Researcher: The target is a DUF2577 domain-containing protein from Eubacteriales, possibly one domain of a longer chain. The starting binder is an antibody Fv, a heavy and a light variable domain, marked H: and L: here and numbered sequentially along each chain.
Target sequence: MQRFINTLKQISENERQAALPMTICFGKVIALSPFRVQIDQKLVLTKEFFIVKSGVSASSFKVGDVLILFRNDGGQKYLVFDKKGAL
Starting binder: VH: QVQLVESGPGLVQPSQSLSITCTVSGFSLTDYAVHWVRQSPGKGLEWLGVIEYNGVTIYNAAFISRLSITKDNSKSQVFFKMNSLQPNDTAVYYCDRLPSSDDPKAYWGQGTLVTVSA VL: DVLMTQSPLSLPVSLGDQASISCRSSQTLDSPWFDTYVEWYLQKPGQSPKLLIYKVSNRAYGVPDRFSGSGSGTDFTLKISRVEAEDLGVYYCFQSSDDPLTFGGGTKLEIK

Computed backbone of the complex, before any changes:
Amino acid sequence: MQRFINTLKQISENERQAALPMTICFGKVIALSPFRVQIDQKLVLTKEFFIVKSGVSASSFKVGDVLILFRNDGGQKYLVFDKKGAL
Amino acid sequence: QVQLVESGPGLVQPSQSLSITCTVSGFSLTDYAVHWVRQSPGKGLEWLGVIEYNGVTIYNAAFISRLSITKDNSKSQVFFKMNSLQPNDTAVYYCDRLPSSDDPKAYWGQGTLVTVSA
Amino acid sequence: DVLMTQSPLSLPVSLGDQASISCRSSQTLDSPWFDTYVEWYLQKPGQSPKLLIYKVSNRAYGVPDRFSGSGSGTDFTLKISRVEAEDLGVYYCFQSSDDPLTFGGGTKLEIK
Repeated sequence: MQRFINTLKQISENERQAALPMTICFGKVIALSPFRVQIDQKLVLTKEFFIVKSGVSASSFKVGDVLILFRNDGGQKYLVFDKKGAL
Repeated sequence: QVQLVESGPGLVQPSQSLSITCTVSGFSLTDYAVHWVRQSPGKGLEWLGVIEYNGVTIYNAAFISRLSITKDNSKSQVFFKMNSLQPNDTAVYYCDRLPSSDDPKAYWGQGTLVTVSA
Repeated sequence: DVLMTQSPLSLPVSLGDQASISCRSSQTLDSPWFDTYVEWYLQKPGQSPKLLIYKVSNRAYGVPDRFSGSGSGTDFTLKISRVEAEDLGVYYCFQSSDDPLTFGGGTKLEIK
């Protein structure tokens, strides 16, 4: 029983690490030329770090916009999901 | 009316630090970035760095080791400091508000000449 | 760094002539998702640079329609359809698509 449970935990942990799970985070647009997004106090990213869906461009954004981002934990890319709305 | 005015020392001795104050009027430093550019006969126009509306600074990598830009939003002032000046740092130094996608206007200060004696 | 190479360095003209100034970047400034940020400035003697064109082809406020900008990729052009005396000075291209922001070396428009 205990060996079987430990094996299942190990398989689950290996699958999670191999999948490199995405993390929801937020970024604030601080400039458009060049495109700059501040993720935290020490991290500012430029256009090459982002993936946007077709039909979305930097002209869709304004300085001060807060972006909903998906970060691949093992990658250097951020998917721009959308602008953060008011609820 | 938007205005930027640079105030600098004029003459600097080699290896000393340069401090320039940019005083802005007609807009808030919490709404707009301020860029720094210099112009010299040997190298023309060079972009040095920017302080963004929220205080984030980005520097040209060629100057990052000796350049610091800060601001005081309540005084409408941006502070430029560059260390270890040499004669080839002689230039006119500008502070600027550059165009954005919603505001197609550029505002440059009159510039301040900084001479580094040989 | 993106190198902005202007040609010619000096452009002698007669008043009323058409003038054409080229700016070439060392890498493409175009992007599938982001605007191309190329500007043109005119600097007259003793003055700060003044904006003529932003985002490749848009005239800034108060700029006469004899000024036009065009281009894409690595090749950008400023044209003046009929040069006037007030147009004389040094023209600079500028890019703010990529860090660090960079200027062209300048083109002096002067009387023959």
How does it sit?

Modeller: Both chains take part. On the heavy side, CDR-H2 does the work: H:Glu52 forms a salt bridge with the target's Arg36, H:Tyr53 rests against the target's Ile30 and Val63, H:Asn54 hydrogen-bonds to its Gln38, and H:Val56 and H:Ile58 touch its Ile30 and Arg36. On the light side, CDR-L1 brings L:Trp33 to the target's Val52 and Ala58, L:Phe34 to its Phe35 and Lys47, and L:Tyr37 to its Leu32 and Ser33. CDR-L3 adds L:Ser96 at the target's Ser33, L:Ser97 and L:Asp98 at its Lys47, L:Asp99 at its Arg36 and L:Leu101 at its Pro34. All of this, structures and binding outcomes alike, is estimated by computation from predicted interfaces; none of it has been measured.

Researcher: Take L:Tyr37→Leu + L:Asp98→Trp. Would the binder hold the target more firmly?

Modeller: No, far less firmly, by prediction, so the starting design stays the running best. L:Tyr37 lies against the target's Leu32 and Ser33, and L:Asp98 pairs with its Lys47. With both swaps in, the model can't settle on how the binder docks, so there are no new contacts to read. A likely factor is that tryptophan has no negative charge to offer the lysine, but the two swaps can't be separated.

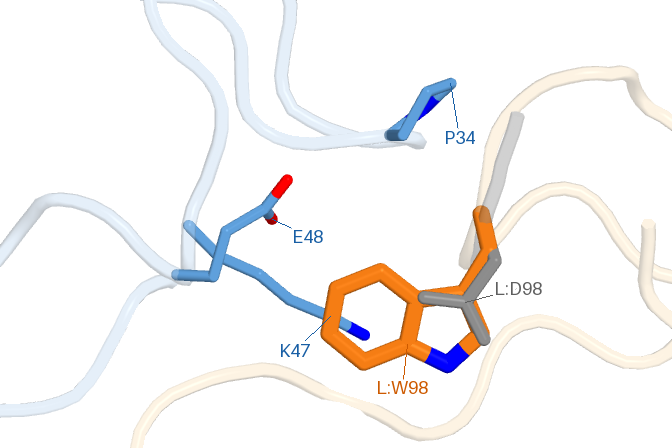
L:Asp98→Trp laid onto the earlier design's pose, with the old side chain in gray, the new one in orange and the target's Pro34, Lys47 and Glu48 in blue. The close-ups each come from a single predicted structure, whose polar contacts are dashed; a bond that most other predictions lack is treated as absent in the text.

Researcher: Estimate whether L:Asp99→Leu improves, impairs or maintains binding.

Modeller: It likely impairs it, and by a large margin; the running best is unchanged. L:Asp99, in CDR-L3, makes a salt bridge with the target's Arg36. Leucine is close in size but uncharged, so it can't replace that bridge, which probably explains much of the loss. Again no reliable docking emerges.

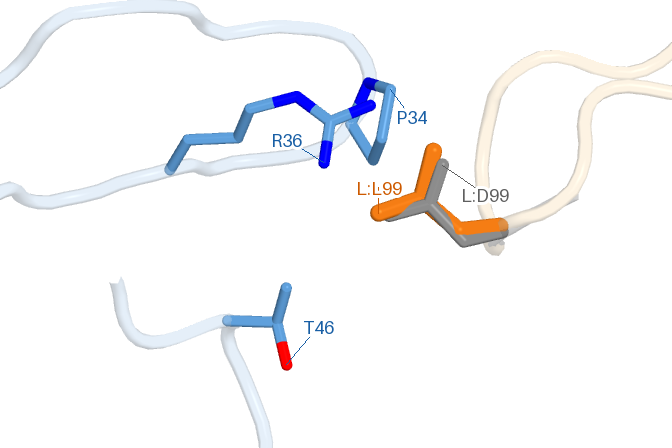
L:Asp99→Leu laid onto the earlier design's pose, near the target's Pro34, Arg36 and Thr46.

Researcher: True or false: H:Tyr53→Phe + H:Ser101→Asp would boost the binder's affinity for the target.

Modeller: True; predicted affinity goes up, and this candidate becomes the running best. H:Phe53 keeps the contacts H:Tyr53 had in CDR-H2, with the target's Ile30 and Val63. In CDR-H3, position 101 only grazes the target's Leu32, before and after. Phenylalanine drops a polar hydroxyl beside two greasy residues, which may help, but the listed contacts don't change and so don't explain the gain. Nor can it be credited to either swap alone.

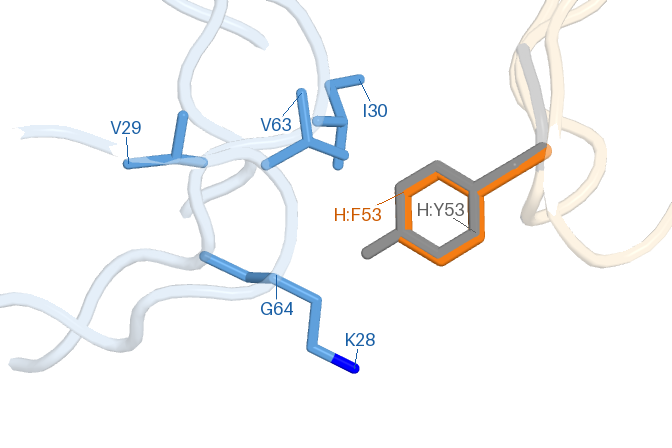
H:Tyr53→Phe beside the target's Lys28, Val29, Ile30, Val63 and Gly64.

Researcher: Relative to the running best, is the L:Tyr37→Ser + L:Ser97→Gln candidate a tighter or a looser binder?

Modeller: Much looser, the model predicts, and it is not carried forward. L:Tyr37 covers the target's Leu32 and Ser33, while L:Ser97 hydrogen-bonds to its Lys47 through its own backbone. The model finds no dependable placement for the pair. Serine is far smaller than tyrosine, so lost contact area is a reasonable suspect. The glutamine is harder to judge, because the bond at 97 never relied on the side chain.

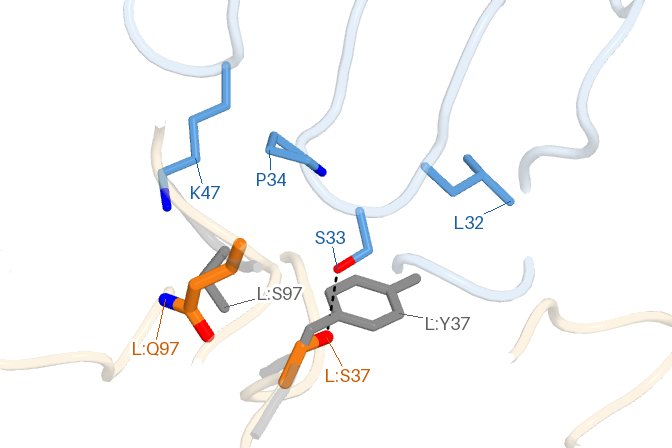
L:Tyr37→Ser and L:Ser97→Gln near the target's Leu32, Ser33, Pro34 and Lys47.

Researcher: Tell me plainly whether L:Leu101→Phe helps or harms binding.

Modeller: It harms it badly, according to the prediction, so the running best stands. L:Leu101 sits at the end of CDR-L3 against the target's Pro34. Phenylalanine is also greasy, so lost polarity or charge isn't the issue; its bulkier ring may simply not fit. With no trustworthy docked arrangement, that remains a guess.

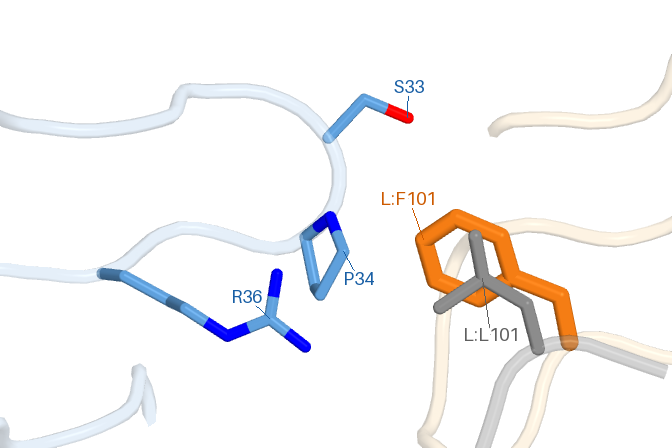
L:Leu101→Phe near the target's Ser33, Pro34 and Arg36.

Researcher: What about L:Asp99→Glu + L:Leu101→Ile? Does the binder hold on more firmly with those?

Modeller: No, far less firmly, by the model's estimate, and the running best is kept. Both swaps look mild. Glutamate retains the negative charge that L:Asp99 offers the target's Arg36, and isoleucine is as greasy as the leucine facing its Pro34. Yet the model loses its grip on the docking. Glutamate's extra length may be poorly tolerated there, though the pair doesn't show which swap matters.

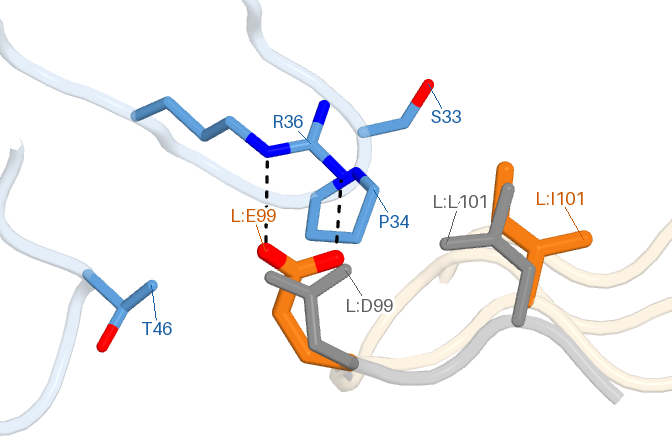
L:Asp99→Glu and L:Leu101→Ile near the target's Ser33, Pro34, Arg36 and Thr46.

Researcher: Estimate whether H:Phe53→Lys + L:Ser96→Val improves, impairs or maintains binding.

Modeller: It likely impairs it, heavily; the running best doesn't move. H:Phe53 lies on the target's Ile30 and Val63, and L:Ser96 touches its Ser33. The docking becomes unreliable with both changed. Putting a charged lysine against two greasy residues is the more obvious problem, but valine also gives up serine's polar group, and the two effects aren't separated.

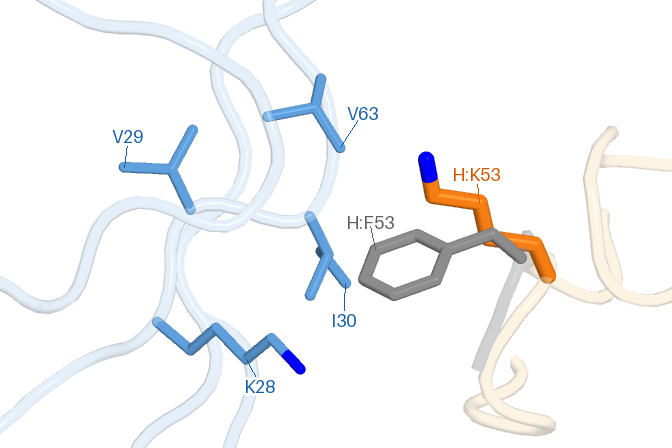
H:Phe53→Lys near the target's Lys28, Val29, Ile30 and Val63.

Researcher: True or false: H:Phe53→Val + H:Asn54→Ser would boost affinity.

Modeller: False; predicted affinity goes down, plainly though not drastically, and the running best remains. This time the docking is readable. H:Val53 makes only slight contact with the target's Ile30 and loses its Val63, while H:Ser54 keeps the hydrogen bond to its Gln38. Nearby, H:Val56 moves from the target's Ile30 to its Val44, and H:Glu52 now also lies against its Arg36. Valine is probably too small to fill phenylalanine's place, though the serine may contribute to the loss.

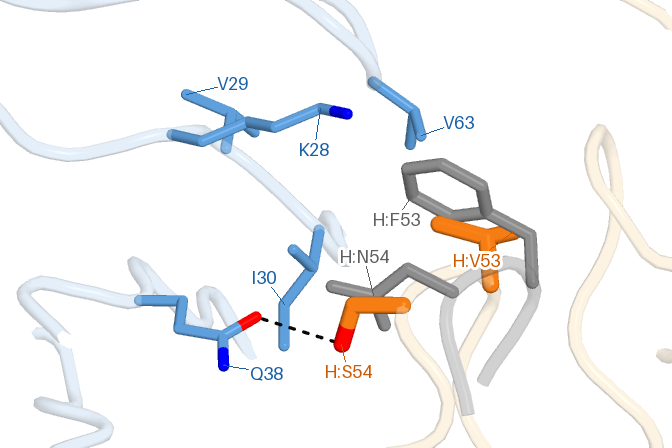
H:Phe53→Val and H:Asn54→Ser near the target's Lys28, Val29, Ile30, Gln38 and Val63.

Researcher: Relative to the running best, is the H:Glu52→Tyr candidate tighter or looser?

Modeller: Much looser, in prediction, so it is set aside. H:Glu52 is the CDR-H2 partner of the target's Arg36. Tyrosine brings bulk and a hydroxyl but no negative charge, so the salt bridge has no replacement. That is the likeliest reason the model no longer finds a convincing way to dock the binder.

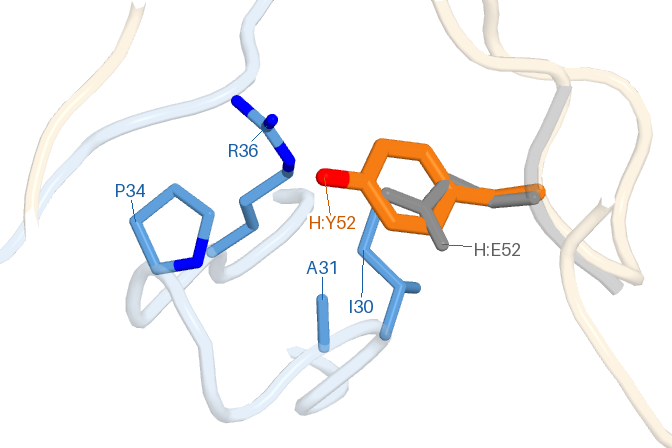
H:Glu52→Tyr laid onto the earlier design's pose, near the target's Ile30, Ala31, Pro34 and Arg36.

Researcher: Does L:Phe34→Leu help or harm, plainly?

Modeller: It helps, the model predicts, and it becomes the running best. L:Leu34 still touches the target's Phe35 and Lys47, as L:Phe34 did. The neighbouring L:Trp33 gains contacts with the target's Phe35, Phe50 and Val56. The smaller side chain may leave the tryptophan more room. As this is a single swap, the predicted gain belongs to it.

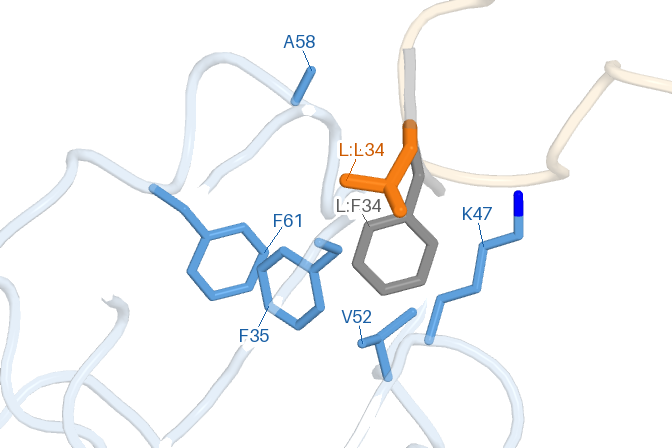
L:Phe34→Leu near the target's Phe35, Lys47, Val52, Ala58 and Phe61.

Researcher: With L:Leu34→Asp + L:Asp98→Glu, would the binder hold more firmly?

Modeller: No, less firmly, by prediction; the running best is retained. L:Glu98 keeps the salt bridge to the target's Lys47, but L:Asp34 finds no lasting partner on the target, where L:Leu34 had Phe35 and Lys47. Around it, L:Trp33 trades the target's Phe50 for its Ser57 and Ala58, L:Asp35 leaves Ala58, and H:Asp101 reaches Leu32. A charged side chain is a poor stand-in for a greasy one beside phenylalanine, which probably accounts for some of the loss.

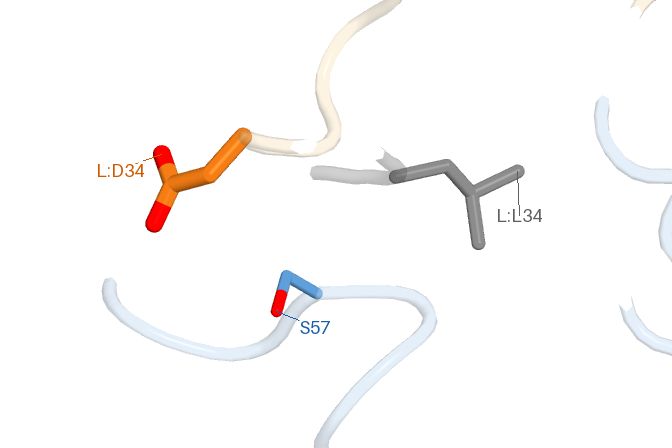
L:Leu34→Asp near the target's Ser57, with the old binder laid onto the new pose.

Researcher: Estimate the effect of H:Asn54→His: improved, impaired or maintained binding?

Modeller: Likely impaired, by a large margin, so the running best holds. H:Asn54 hydrogen-bonds to the target's Gln38. H:His54 manages only faint contact with that glutamine and with the target's Ile30, and the bond is gone. Histidine is polar too, so its bulkier ring may be what doesn't suit this spot.

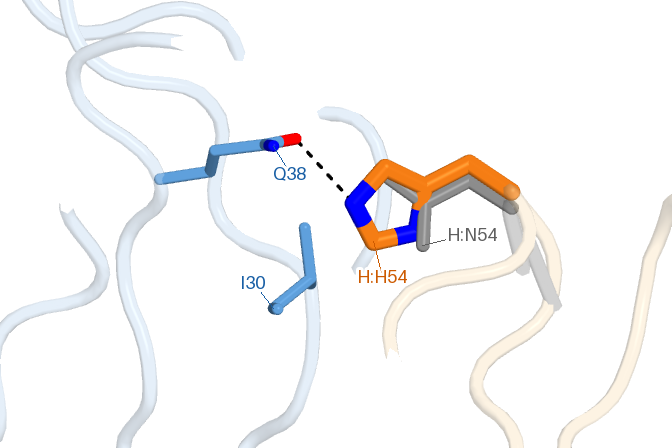
H:Asn54→His near the target's Ile30 and Gln38.

Researcher: True or false: L:Trp33→Phe would boost affinity.

Modeller: False; predicted affinity stays about level, and without a gain the swap isn't adopted. L:Phe33 gives up the target's Phe50 and Val56 but keeps its Phe35, Lys47, Val52 and Phe61, along with the backbone-to-backbone hydrogen bond with its Ala58. A smaller aromatic ring seems to be enough for this greasy patch.

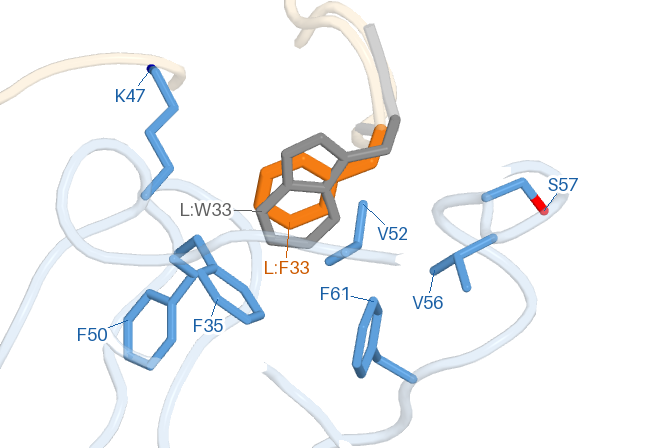
L:Trp33→Phe near the target's Phe35, Lys47, Phe50, Val52, Val56, Ser57 and Phe61.

Researcher: Is the L:Tyr37→His + L:Ser96→His candidate tighter or looser than the running best?

Modeller: Tighter, in prediction, and it takes over as the running best. L:His96 now hydrogen-bonds to the target's Ser33, both to its backbone and to its side chain, where L:Ser96 only touched it. L:His37 keeps Ser33 but lets go of the target's Leu32. Elsewhere, L:Trp33 swaps the target's Phe50 for its Ser57, and the backbone bond from L:Ser97 to its Lys47 disappears. The new polar contacts at Ser33 probably outweigh those losses, but the two histidines are only tested together.

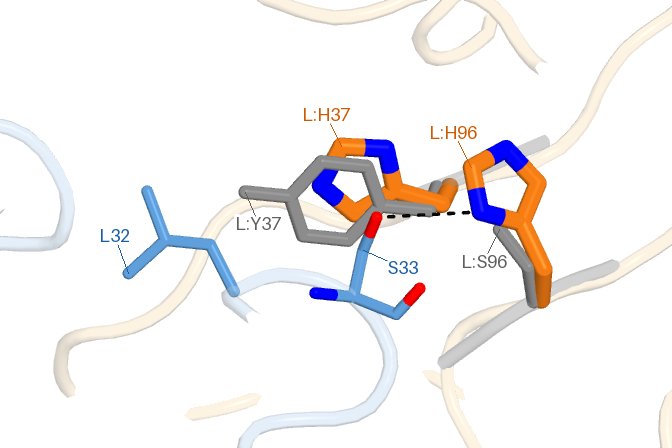
L:Ser96→His and L:Tyr37→His near the target's Leu32 and Ser33.

Researcher: Now H:Phe53→Leu + L:Trp33→Val. Help or harm?

Modeller: Harm, and a lot of it, by the model's reckoning; the running best stays. H:Leu53 keeps the target's Val63 but loses its Ile30. L:Val33 holds on to the target's Val56, Ser57 and the backbone bond with Ala58, but loses Phe35, Val52 and Phe61. H:Glu52 gains some contact with Arg36, which doesn't rescue it. Two aromatic rings give way to smaller side chains, so lost greasy contact is the likely cause, with the shares unknown.

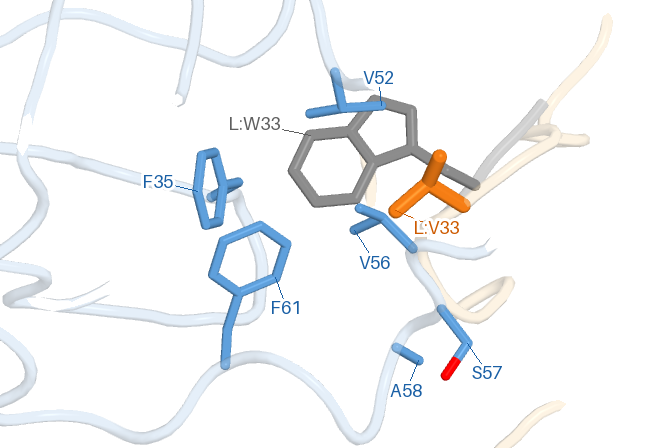
L:Trp33→Val near the target's Phe35, Val52, Val56, Ser57, Ala58 and Phe61.

Researcher: Would H:Glu52→Ile + L:Leu34→Met give a firmer hold?

Modeller: No, a far weaker one, by prediction, and nothing is carried forward. H:Glu52 supplies the salt bridge to the target's Arg36; L:Leu34 touches its Phe35, Lys47 and Ala58. The docking can't be pinned down after the swaps. Isoleucine can't pair with arginine's charge, as tyrosine couldn't, so position 52 is the stronger suspect, though methionine isn't cleared.

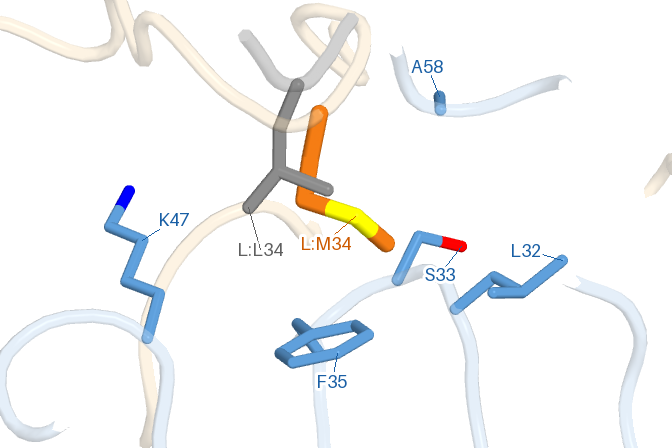
L:Leu34→Met laid onto the earlier design's pose, near the target's Leu32, Ser33, Phe35, Lys47 and Ala58.

Researcher: Estimate whether L:Leu34→Met + L:Leu101→Ile improves, impairs or maintains binding.

Modeller: It likely impairs it, plainly, so the running best is kept. The docking is readable here, so neither swap necessarily scrambles it. L:Met34 keeps the target's Phe35 and Ala58 but loses its Lys47, and L:Ile101 still meets its Pro34. L:Trp33 trades the target's Ser57 for its Lys47, and L:Ser97 regains its backbone bond to that lysine. Methionine's longer, more flexible chain may fit less well, but these mixed contacts don't settle the matter.

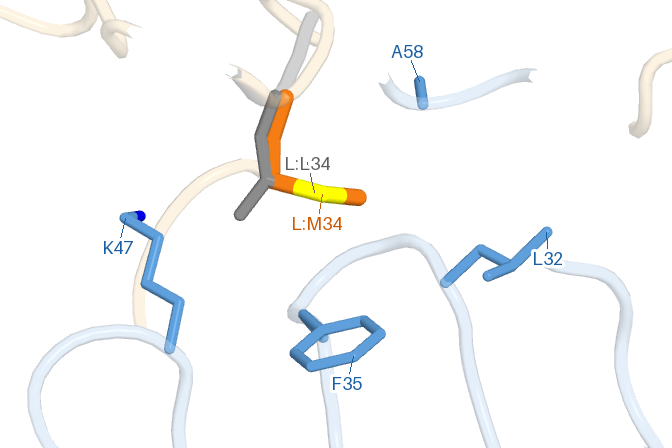
L:Leu34→Met near the target's Leu32, Phe35, Lys47 and Ala58.

Researcher: True or false: H:Glu52→Ile + L:Leu34→Ile would boost affinity.

Modeller: False; predicted affinity drops sharply, and the running best is untouched. The salt bridge to the target's Arg36 is again left without its acid, and again no docking can be trusted. The missing charge is the likeliest cause; what isoleucine does at L:34, facing the target's Phe35, Lys47 and Ala58, stays hidden behind it.

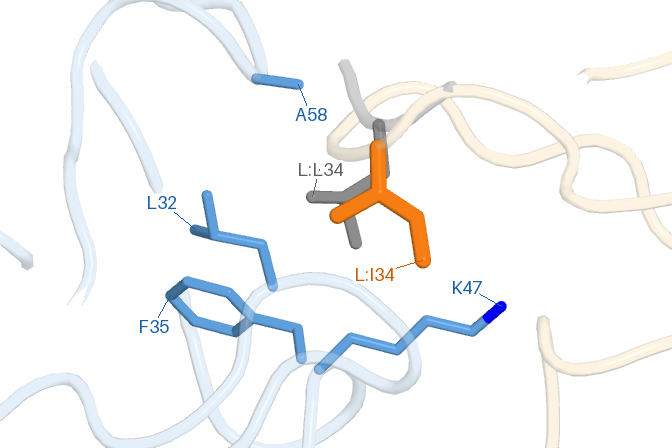
L:Leu34→Ile laid onto the earlier design's pose, near the target's Leu32, Phe35, Lys47 and Ala58.

Researcher: Which candidate ends up on top?

Modeller: The one with the two light-chain histidines. It carries H:Tyr53→Phe, H:Ser101→Asp, L:Phe34→Leu, L:Tyr37→His and L:Ser96→His, and is predicted to bind far better than the starting design.
Final binder: VH: QVQLVESGPGLVQPSQSLSITCTVSGFSLTDYAVHWVRQSPGKGLEWLGVIEFNGVTIYNAAFISRLSITKDNSKSQVFFKMNSLQPNDTAVYYCDRLPSDDDPKAYWGQGTLVTVSA VL: DVLMTQSPLSLPVSLGDQASISCRSSQTLDSPWLDTHVEWYLQKPGQSPKLLIYKVSNRAYGVPDRFSGSGSGTDFTLKISRVEAEDLGVYYCFQHSDDPLTFGGGTKLEIK

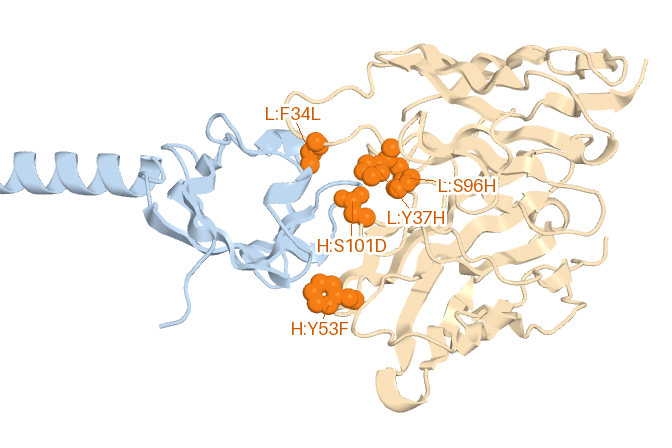
The whole final complex, with the target in pale blue, the binder in pale orange and the side chains that differ from the start as orange spheres.

Researcher: So what does this target want from a binder?

Modeller: The predictions favor acids facing its basic residues. Keep H:Glu52 and L:Asp99 for the target's Arg36: uncharged swaps tested alone at either position fail badly, and even glutamate at L:99 sits in a failed pair. Keep an acid at L:98 for Lys47; glutamate preserves that bridge, though its pair scores worse.

For the target's greasy surface, they favor an aromatic residue at H:53, against Ile30 and Val63, and at L:33, where tryptophan and phenylalanine come out level. Lysine, valine and leucine at H:53, and valine at L:33, appear only in losing pairs. At L:34, leucine is the clearest choice; avoid a charge there. Leucine also suits L:101, against Pro34, where phenylalanine does great harm.

For polar contacts, keep H:Asn54 for Gln38 and avoid histidine there. Histidines at L:37 and L:96 look good around Ser33, but only as a pair. H:Asp101 likewise comes with H:Phe53, so its own value is unknown.